# Side-chain changes in a minibinder against a GNAT family acetyltransferase

The target is a bacterial N-acetylglutamate synthase-like GNAT family acetyltransferase.

Target sequence: MTSSDTAVTGSHQSEPRTGFVLTDAPTPQDVAAISDALDRFNIEHTGIADRRSLGVLVRDPATRQVVGGLTGRTSLGLFFLDLFYLPPRLRGGGLGTRILRQAEDEARARGCRTAVLYTITFQAPGFYQKHGWKRLGEVPCDPLGTSRVFMTKELTAPSGASVRAR

Starting binder sequence: MATPEEIEELRALIEEMEREGKKRGLPEAAKFNIALVMYVAKEEGFSAGLELMREFKEAFEEDQAQ

Backbone model:
């Protein structure tokens, strides 16, 4: 698996002898099996079955291809913002703000009280701060001087008053 | 059914977005947003396109404000 565009690293991967498999290419089915089992455990523990995907996709009007947007998920009153990307040429004109607001509004509509994300210091943590996201902390990563920045936002405070702008 | 006032509002907002985009060095972003608005107006109805343009104007001003 690891060899698509890199040197062979297979010496660190082995066939299982007791049912353990180390892989750098779990299938979507493998991932779903784990996430579904955890969801069942959470449902048993909480009585709540509310896991949902969330996406705000930007499609090029001419080609209809997705050129950017936001994906995430909601569960147990939390909105996890997983991916958010716009090509540089589309930034600064308000599209990113519109996408983020729509995602936050949808999360509020689902009943989420809190949102979380992480980003990288050379990405745009300032953008999220302008929209009321607060730093929780950082974890150093490569290259030296870079950090993963964890951020959160409360979705219940005054946000209900601003939803009418929709 | 768009009123004459709504049609003029959208036209004026498009012209404003084009002008501000050039003034601020963001012509591609402005052009894309206008194209998206026009697509939405055609596919989802004039009111939907106008509302999206109003949202872009608000968001655009916030992105540029200190």
């Amino acid at each position: 698996m690891t060899s698509s565009d890199t040197a062979v690293t297979g010496s660190h991967q082995s066939e299982p002898r007791t049912g353990f498999v180390l892989t750098d290419a779990p299938t979507p089915q493998d991932v779903a099996a784990i996430s579904d089992a955890l969801d069942r455990f959470n449902i048993e523990h909480t009585g709540i079955a509310d896991r949902r995907s969330l996406g705000v996709l930007v499609r090029d009007p001419a080609t209809r291809q997705v050129v950017g947007g936001l994906t995430g998920r909601t569960s147990l009153g939390l909105f996890f913002l997983d991916l958010f990307y716009l090509p540089p040429r589309l930034r600064g004109g308000g599209l990113g703000t519109r996408i983020l607001r729509q995602a936050e509004d949808e999360a509020r509509a689902r009943g989420c009280r809190t949102a979380v994300l992480y980003t990288i210091t050379f990405q745009a943590p300032g953008f999220y701060q302008k929209h009321g996201w607060k730093r929780l902390g950082e974890v150093p990563c490569d290259p030296l001087g870079t950090s993963r920045v964890f951020m959160t936002k409360e979705l219940t405070a005054p946000s209900g008053a601003s939803v009418r702008a929709r | 059914m768009a009123t004459p006032e709504e049609i003029e509002e959208l036209r004026a907002l498009i012209e404003e977005m084009e002008r501000e985009g050039k003034k601020r060095g963001l012509p591609e972003a402005a052009k894309f947003n206008i194209a998206l608005v026009m697509y939405v107006a055609k596919e989802e109805g004039f009111s939907a396109g106008l509302e999206l343009m109003r949202e872009f104007k608000e968001a655009f001003e916030e992105d540029q404000a200190q």

All structures and effects on binding described here come from computation, not from experiment.

## Helix 3 and its surroundings

The first mutant, Q64Y, replaces a glutamine near the end of the binder's helix 3 that hydrogen bonds to the backbone of target G92. Predicted binding is essentially unchanged, and the starting design remains the running best. The tyrosine makes no lasting contact with the target, which suggests that the hydrogen bond contributes little.

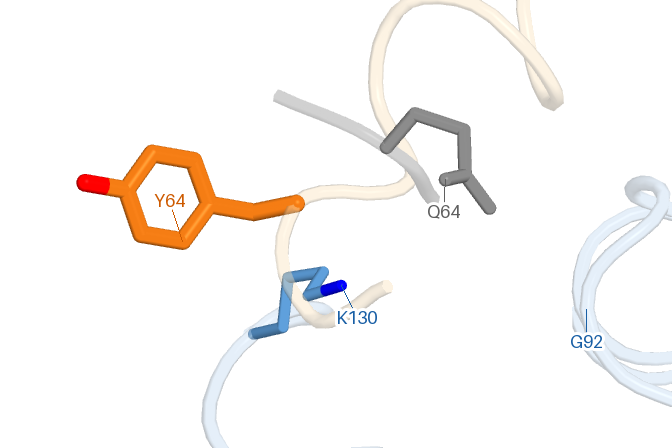
Q64Y beside target G92 and K130, with the old side chain in gray, the new one in orange and target residues in blue. Only one of the repeated predictions is pictured each time, with dashes for its possible hydrogen bonds; some don't hold up in repeat predictions, and the text doesn't count them.

E55D shortens a helix 3 glutamate that lies against target R98 and forms a salt bridge with it. Predicted affinity rises, and this mutant becomes the running best. The aspartate keeps both interactions. With one less methylene group, it may give up less freedom of movement on pairing with the arginine.

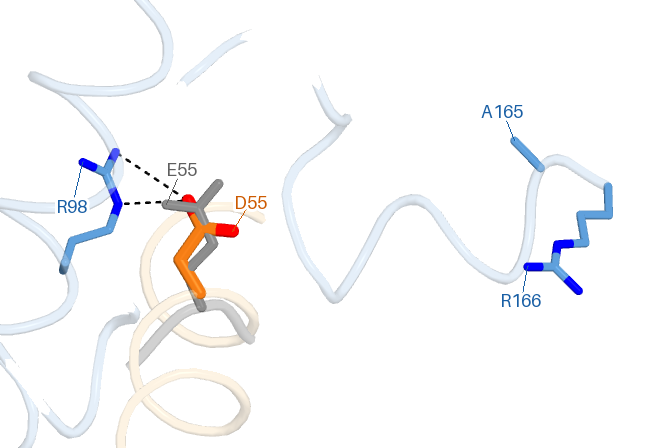
E55D with target R98, A165 and R166.

One turn earlier in helix 3, L52Y puts an aromatic ring in place of a leucine that also rests on target R98. The change is predicted to be harmful and is dropped. The tyrosine still touches R98 and adds a backbone hydrogen bond with it, while binder E58 loses a salt bridge to target R101. New packing appears elsewhere, so the larger residue may shift the binder into a less favorable position.

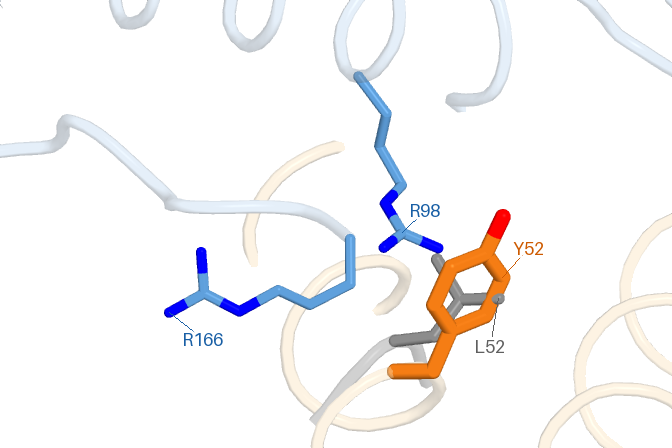
L52Y with target R98 and R166.

K57L replaces a helix 3 lysine that has no stable contact with the target. Predicted binding is reduced, so the lysine stays. The leucine does not engage the target either. Binder F60 and Q64 gain contacts with target G92, and binder E58 again loses its salt bridge, but these indirect shifts offer no clear explanation.

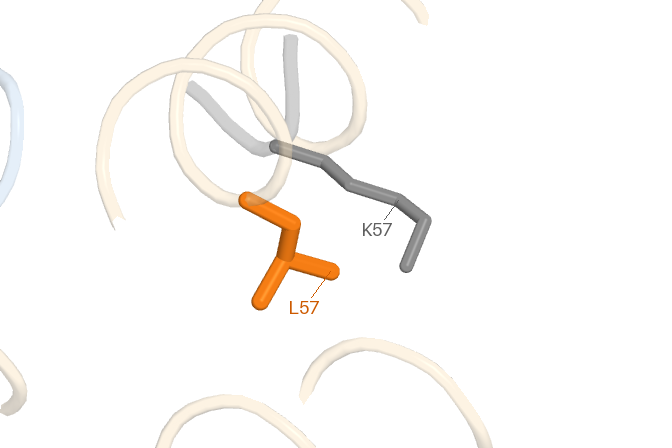
K57L, with no target residue near enough to be shown.

F56L trims a helix 3 phenylalanine that sits against target L95 and R98. It is predicted to be tolerated, without a gain, and the running best keeps F56. Leucine reaches the same residues, so an aromatic ring seems unnecessary here. The salt bridge from binder E58 to target R101 disappears in this mutant too, which argues against its loss being the sole cause of the two preceding results.

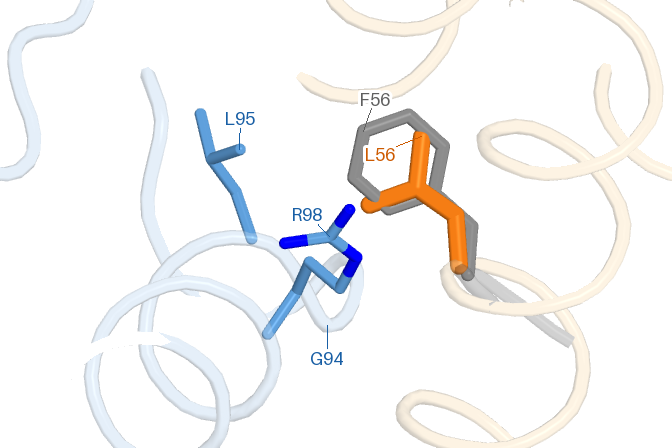
F56L with target G94, L95 and R98.

## Helices 1 and 2

R24H alters a helix 1 arginine that makes no persistent contact with the target. Predicted binding is improved, and the change joins E55D in the running best. The histidine also stays clear of the target, so the contacts do not explain the gain.

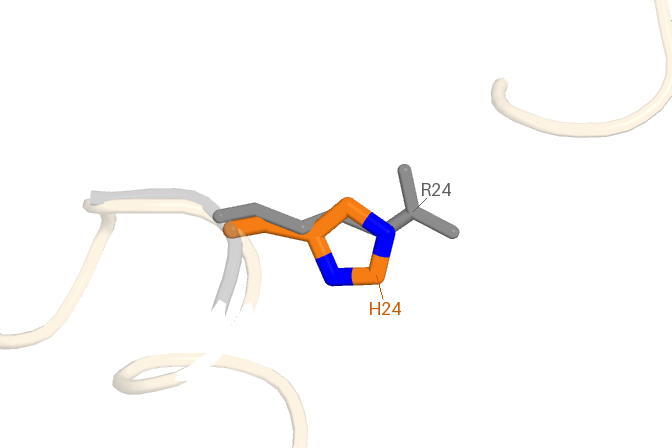
R24H, with no target residue within drawing range.

F32M replaces a helix 2 phenylalanine that nestles among target V58, D60, P61, L90 and L95. Predicted affinity falls sharply. Of these partners, methionine retains only L90, and binder Y39 also loses its hydrogen bond to target R64. The broad, rigid ring probably spans this largely nonpolar patch in a way that a slender, flexible chain cannot.

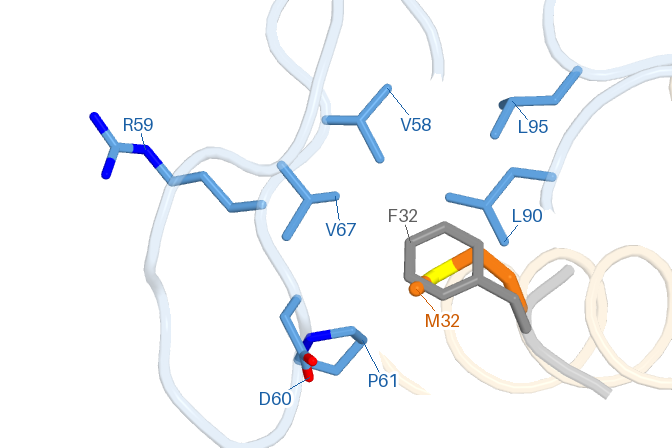
F32M amid target V58, D60, P61, V67, L90 and L95.

E28L/F32L/D55I puts leucine at the same site and replaces the binder acids that pair with target R89 and R98, respectively, with nonpolar residues. The combination is predicted to be severely damaging. The mutant cannot be placed reliably on the target, so its contacts are unknown. Losing the ring along with both charges is a plausible cause, although this mutant cannot apportion the effect.

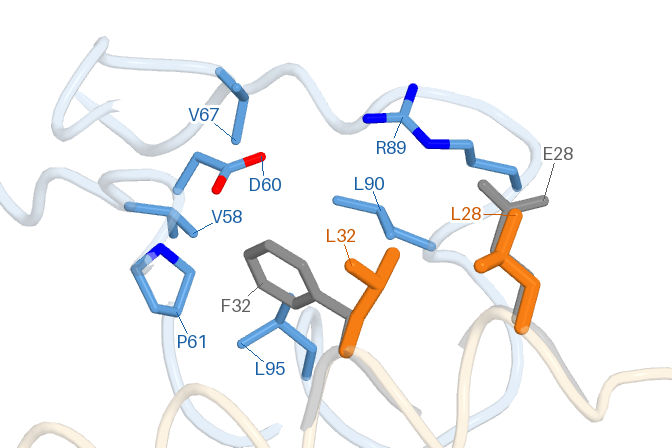
F32L and E28L, overlaid on the earlier design's pose, with target V58, P61, R89, L90 and L95.

Back in helix 1, M17Y replaces a methionine with no regular partner on the target. Predicted affinity holds about level, and the change is not carried forward. The tyrosine reaches the backbone of target G93 and forms a hydrogen bond. That bond may only repay the cost of taking the polar groups out of water.

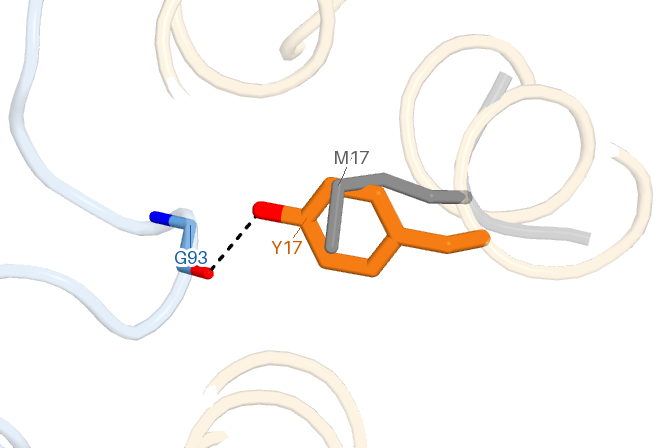
M17Y with target G93.

## Contacts around the target's glycine-rich loop

A59H/E62K/D63S alters the later turns of helix 3. In the running best, A59 lies against target G94 and T97, E62 forms a salt bridge with target R101, and D63 hydrogen bonds to target T97. Predicted binding is greatly reduced. The histidine touches T97 and hydrogen bonds to R101, but the lysine finds no steady partner and the serine only grazes target G92 and K130. Removing acids beside a basic surface is probably costly, as may be the bulk at position 59, but the effects are not separated here.

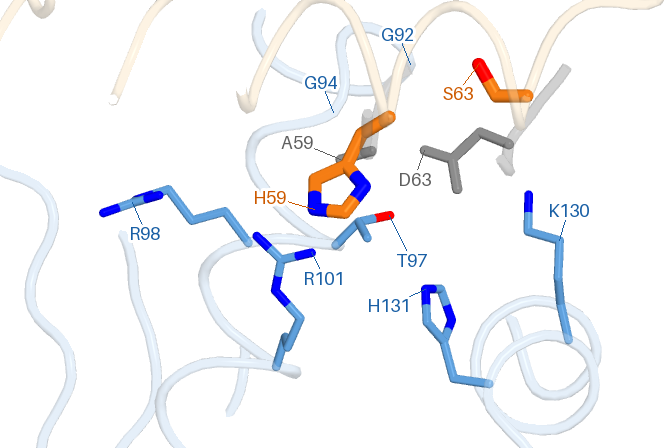
A59H and D63S with target G92, G94, T97, R101 and K130.

A59L enlarges only the alanine that faces target G94 and T97. Predicted affinity falls. The leucine keeps those contacts and extends to target R98, while binder D55 no longer packs against that arginine. Helix 3 appears to approach the target closely here, so extra bulk may disturb neighboring interactions.

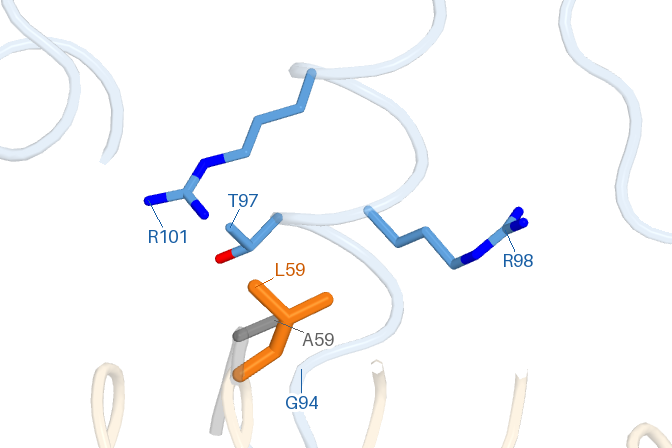
A59L with target G94, T97, R98 and R101.

F32L, now on its own, replaces the helix 2 ring that contacts target V58, D60, P61, L90 and L95. The change is predicted to be very harmful. Like methionine, leucine holds on to L90 alone, and the backbone hydrogen bond between binder A29 and target R89 is also lost. Hydrophobic character seems insufficient at this site without the reach and flat shape of phenylalanine.

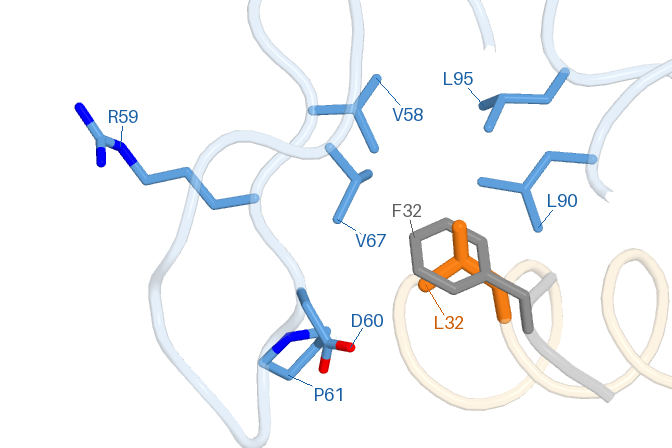
F32L amid target V58, D60, P61, V67, L90 and L95.

L52K/F56V/D63E changes helix 3 where L52 touches target R98, F56 touches target L95 and R98, and D63 hydrogen bonds to target T97. There is a steep fall in predicted affinity. The lysine brings a positive charge close to R98, and the valine no longer reaches L95. The glutamate keeps the bond to T97 and adds packing against target G92 and G94. Charge repulsion and poorer nonpolar packing are likely contributors, though neither is tested alone.

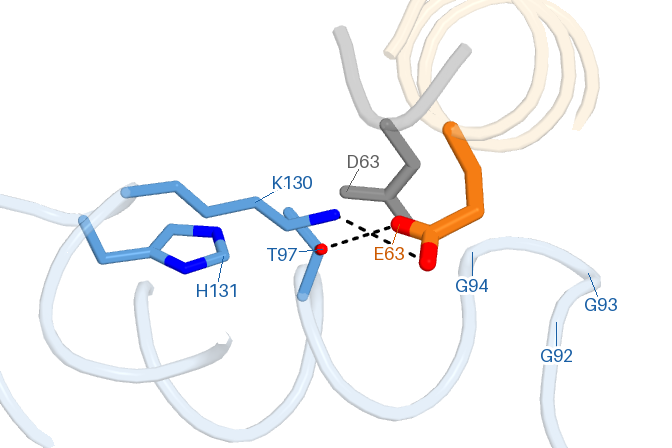
D63E with target G92, G93, G94, T97, K130 and H131.

A29L/A35L/F60Y enlarges side chains on helices 2 and 3. Binder A29 contacts target L90 and shares a backbone hydrogen bond with target R89, while binder A35 and F60 rest on target P61 and G93, respectively. Together the changes are predicted to be highly damaging. No dependable model of the bound mutant emerges. Crowding at closely fitted sites is a reasonable guess, but it cannot be traced to any one position.

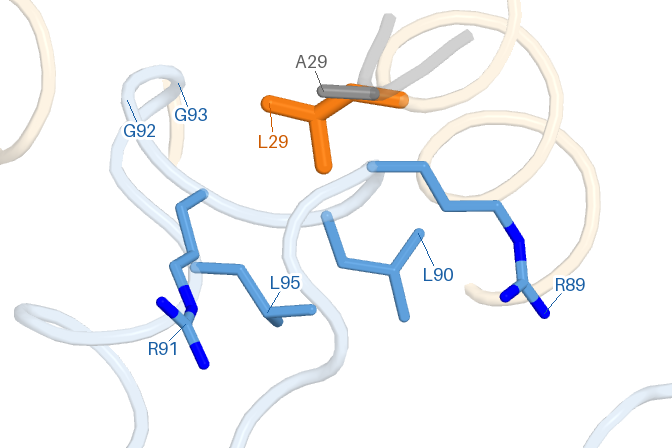
A29L with target R89, L90, R91, G92, G93 and L95.

A29E places a longer, charged side chain at the alanine next to target R89 and L90. Predicted binding is much reduced. The glutamate hydrogen bonds to the backbone of target G93, G94 and L95, but its own backbone bond to R89 is gone. Binder E28 also loses its salt bridge with R89, and binder N33 its hydrogen bond to G93. The new bonds apparently fail to compensate for the displaced ones and for the likely cost of partly burying a charge.

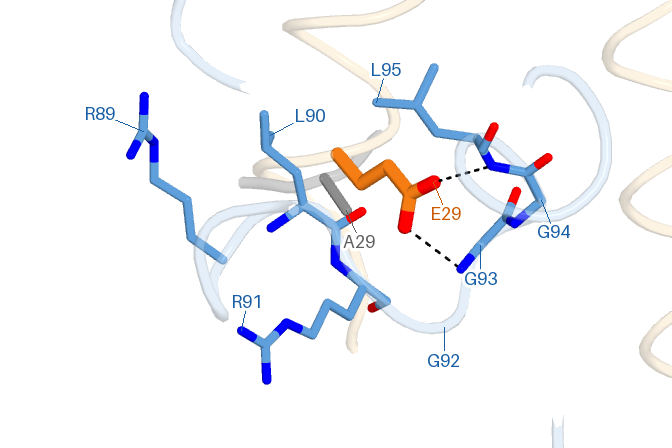
A29E beside the target segment from R89 to L95.

## The target's basic helix and nearby loops

Y39Q/F56L/E62D changes a helix 2 tyrosine that contacts target P61 and hydrogen bonds to target R64, the phenylalanine on target L95 and R98, and the glutamate paired with target R101. The combination is predicted to be advantageous, and all three changes enter the running best. The glutamine touches only P61, the leucine preserves the phenylalanine's contacts, and the aspartate packs against R101 while keeping the salt bridge. The shorter acid recalls E55D and may make a snugger pair. However, F56L was neutral in an earlier background and the other changes are not tested singly, so the gain belongs to the set.

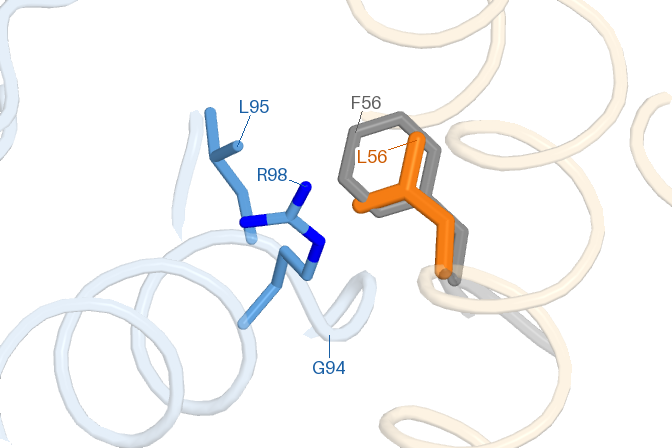
F56L, from the combined mutant, with target G94, L95 and R98.

A59D introduces an acid at the helix 3 alanine that sits against target G94 and T97. Predicted affinity falls a long way. This happens even though the aspartate keeps both contacts and forms a salt bridge with target R101. A carboxylate probably fits poorly and sheds water at a high cost in so narrow a space.

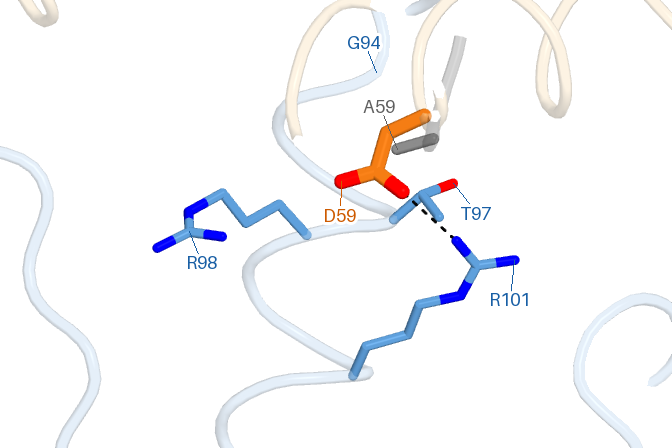
A59D with target G94, T97, R98 and R101.

A59F puts a large ring at the same position, facing target G94 and T97. It is predicted to be strongly harmful. The phenylalanine adds contact with target R98, but binder D62 loses its salt bridge to target R101. Aliphatic, acidic and aromatic replacements all fare worse than alanine, which points to size as the shared problem.

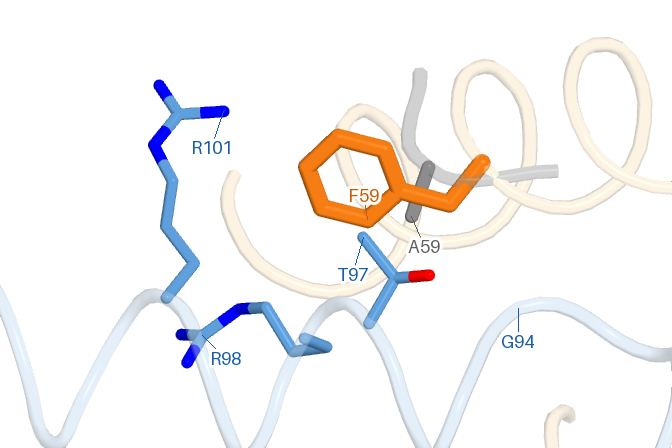
A59F with target G94, T97, R98 and R101.

L26A shortens a leucine, in the loop between binder helices 1 and 2, that touches target G92. The change is predicted to be harmless but brings no benefit, and it is not kept. Alanine still meets G92, so the rest of the leucine side chain seems to add little. Binder D63 loses a salt bridge to target K130 without an evident net cost.

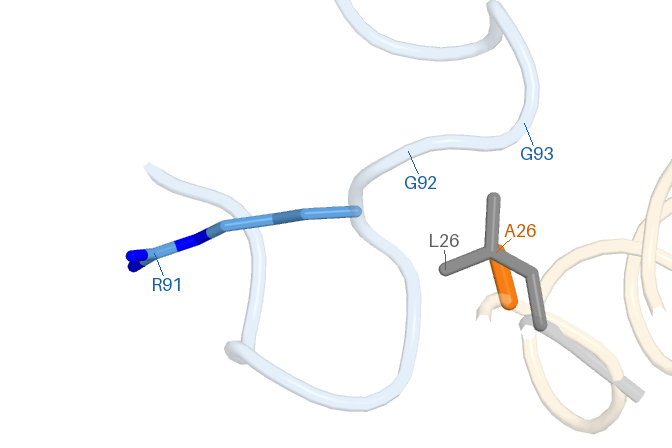
L26A with target R91, G92 and G93.

## The interface as a whole

The best design overall is R24H/Y39Q/E55D/F56L/E62D. Its predicted binding is greatly improved over that of the starting design, and its interface is modelled with confidence.

Final binder sequence: MATPEEIEELRALIEEMEREGKKHGLPEAAKFNIALVMQVAKEEGFSAGLELMRDLKEAFEDDQAQ

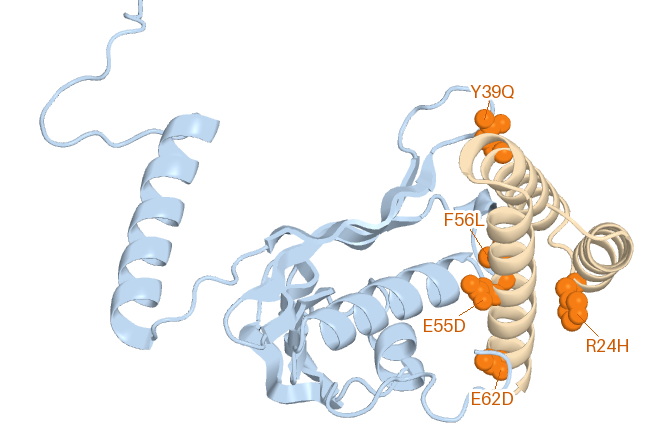
The final complex, with the target in pale blue, the binder in pale orange and the side chains that differ from the start as orange spheres.

The predictions favor a binder that covers the target's nonpolar patch and meets the surrounding arginines with acids. The clearest preference is for phenylalanine at binder position 32, spanning target V58, D60, P61, L90 and L95, where neither leucine nor methionine substitutes. Position 56 accepts leucine or phenylalanine, both of which reach target L95, and position 52 does better with leucine than with tyrosine. Binder E28, D55 and D62 pair with target R89, R98 and R101, respectively. Aspartate is favored over glutamate at 55, and possibly at 62, where it appears only in combination. Binder N33 and D63 supply hydrogen bonds to target G93 and T97, although their separate worth is untested. Away from the interface, histidine is favored over arginine at binder position 24 and lysine over leucine at 57, for reasons that remain unclear.

The predictions also favor keeping alanine at binder positions 29 and 59, where the helices run close to the target's glycine-rich loop. They disfavor bulk or charge at those sites, even when it brings new hydrogen bonds or a salt bridge. On the weaker evidence of combined changes, they also argue against removing the interface acids or placing lysine beside target R98 or R101.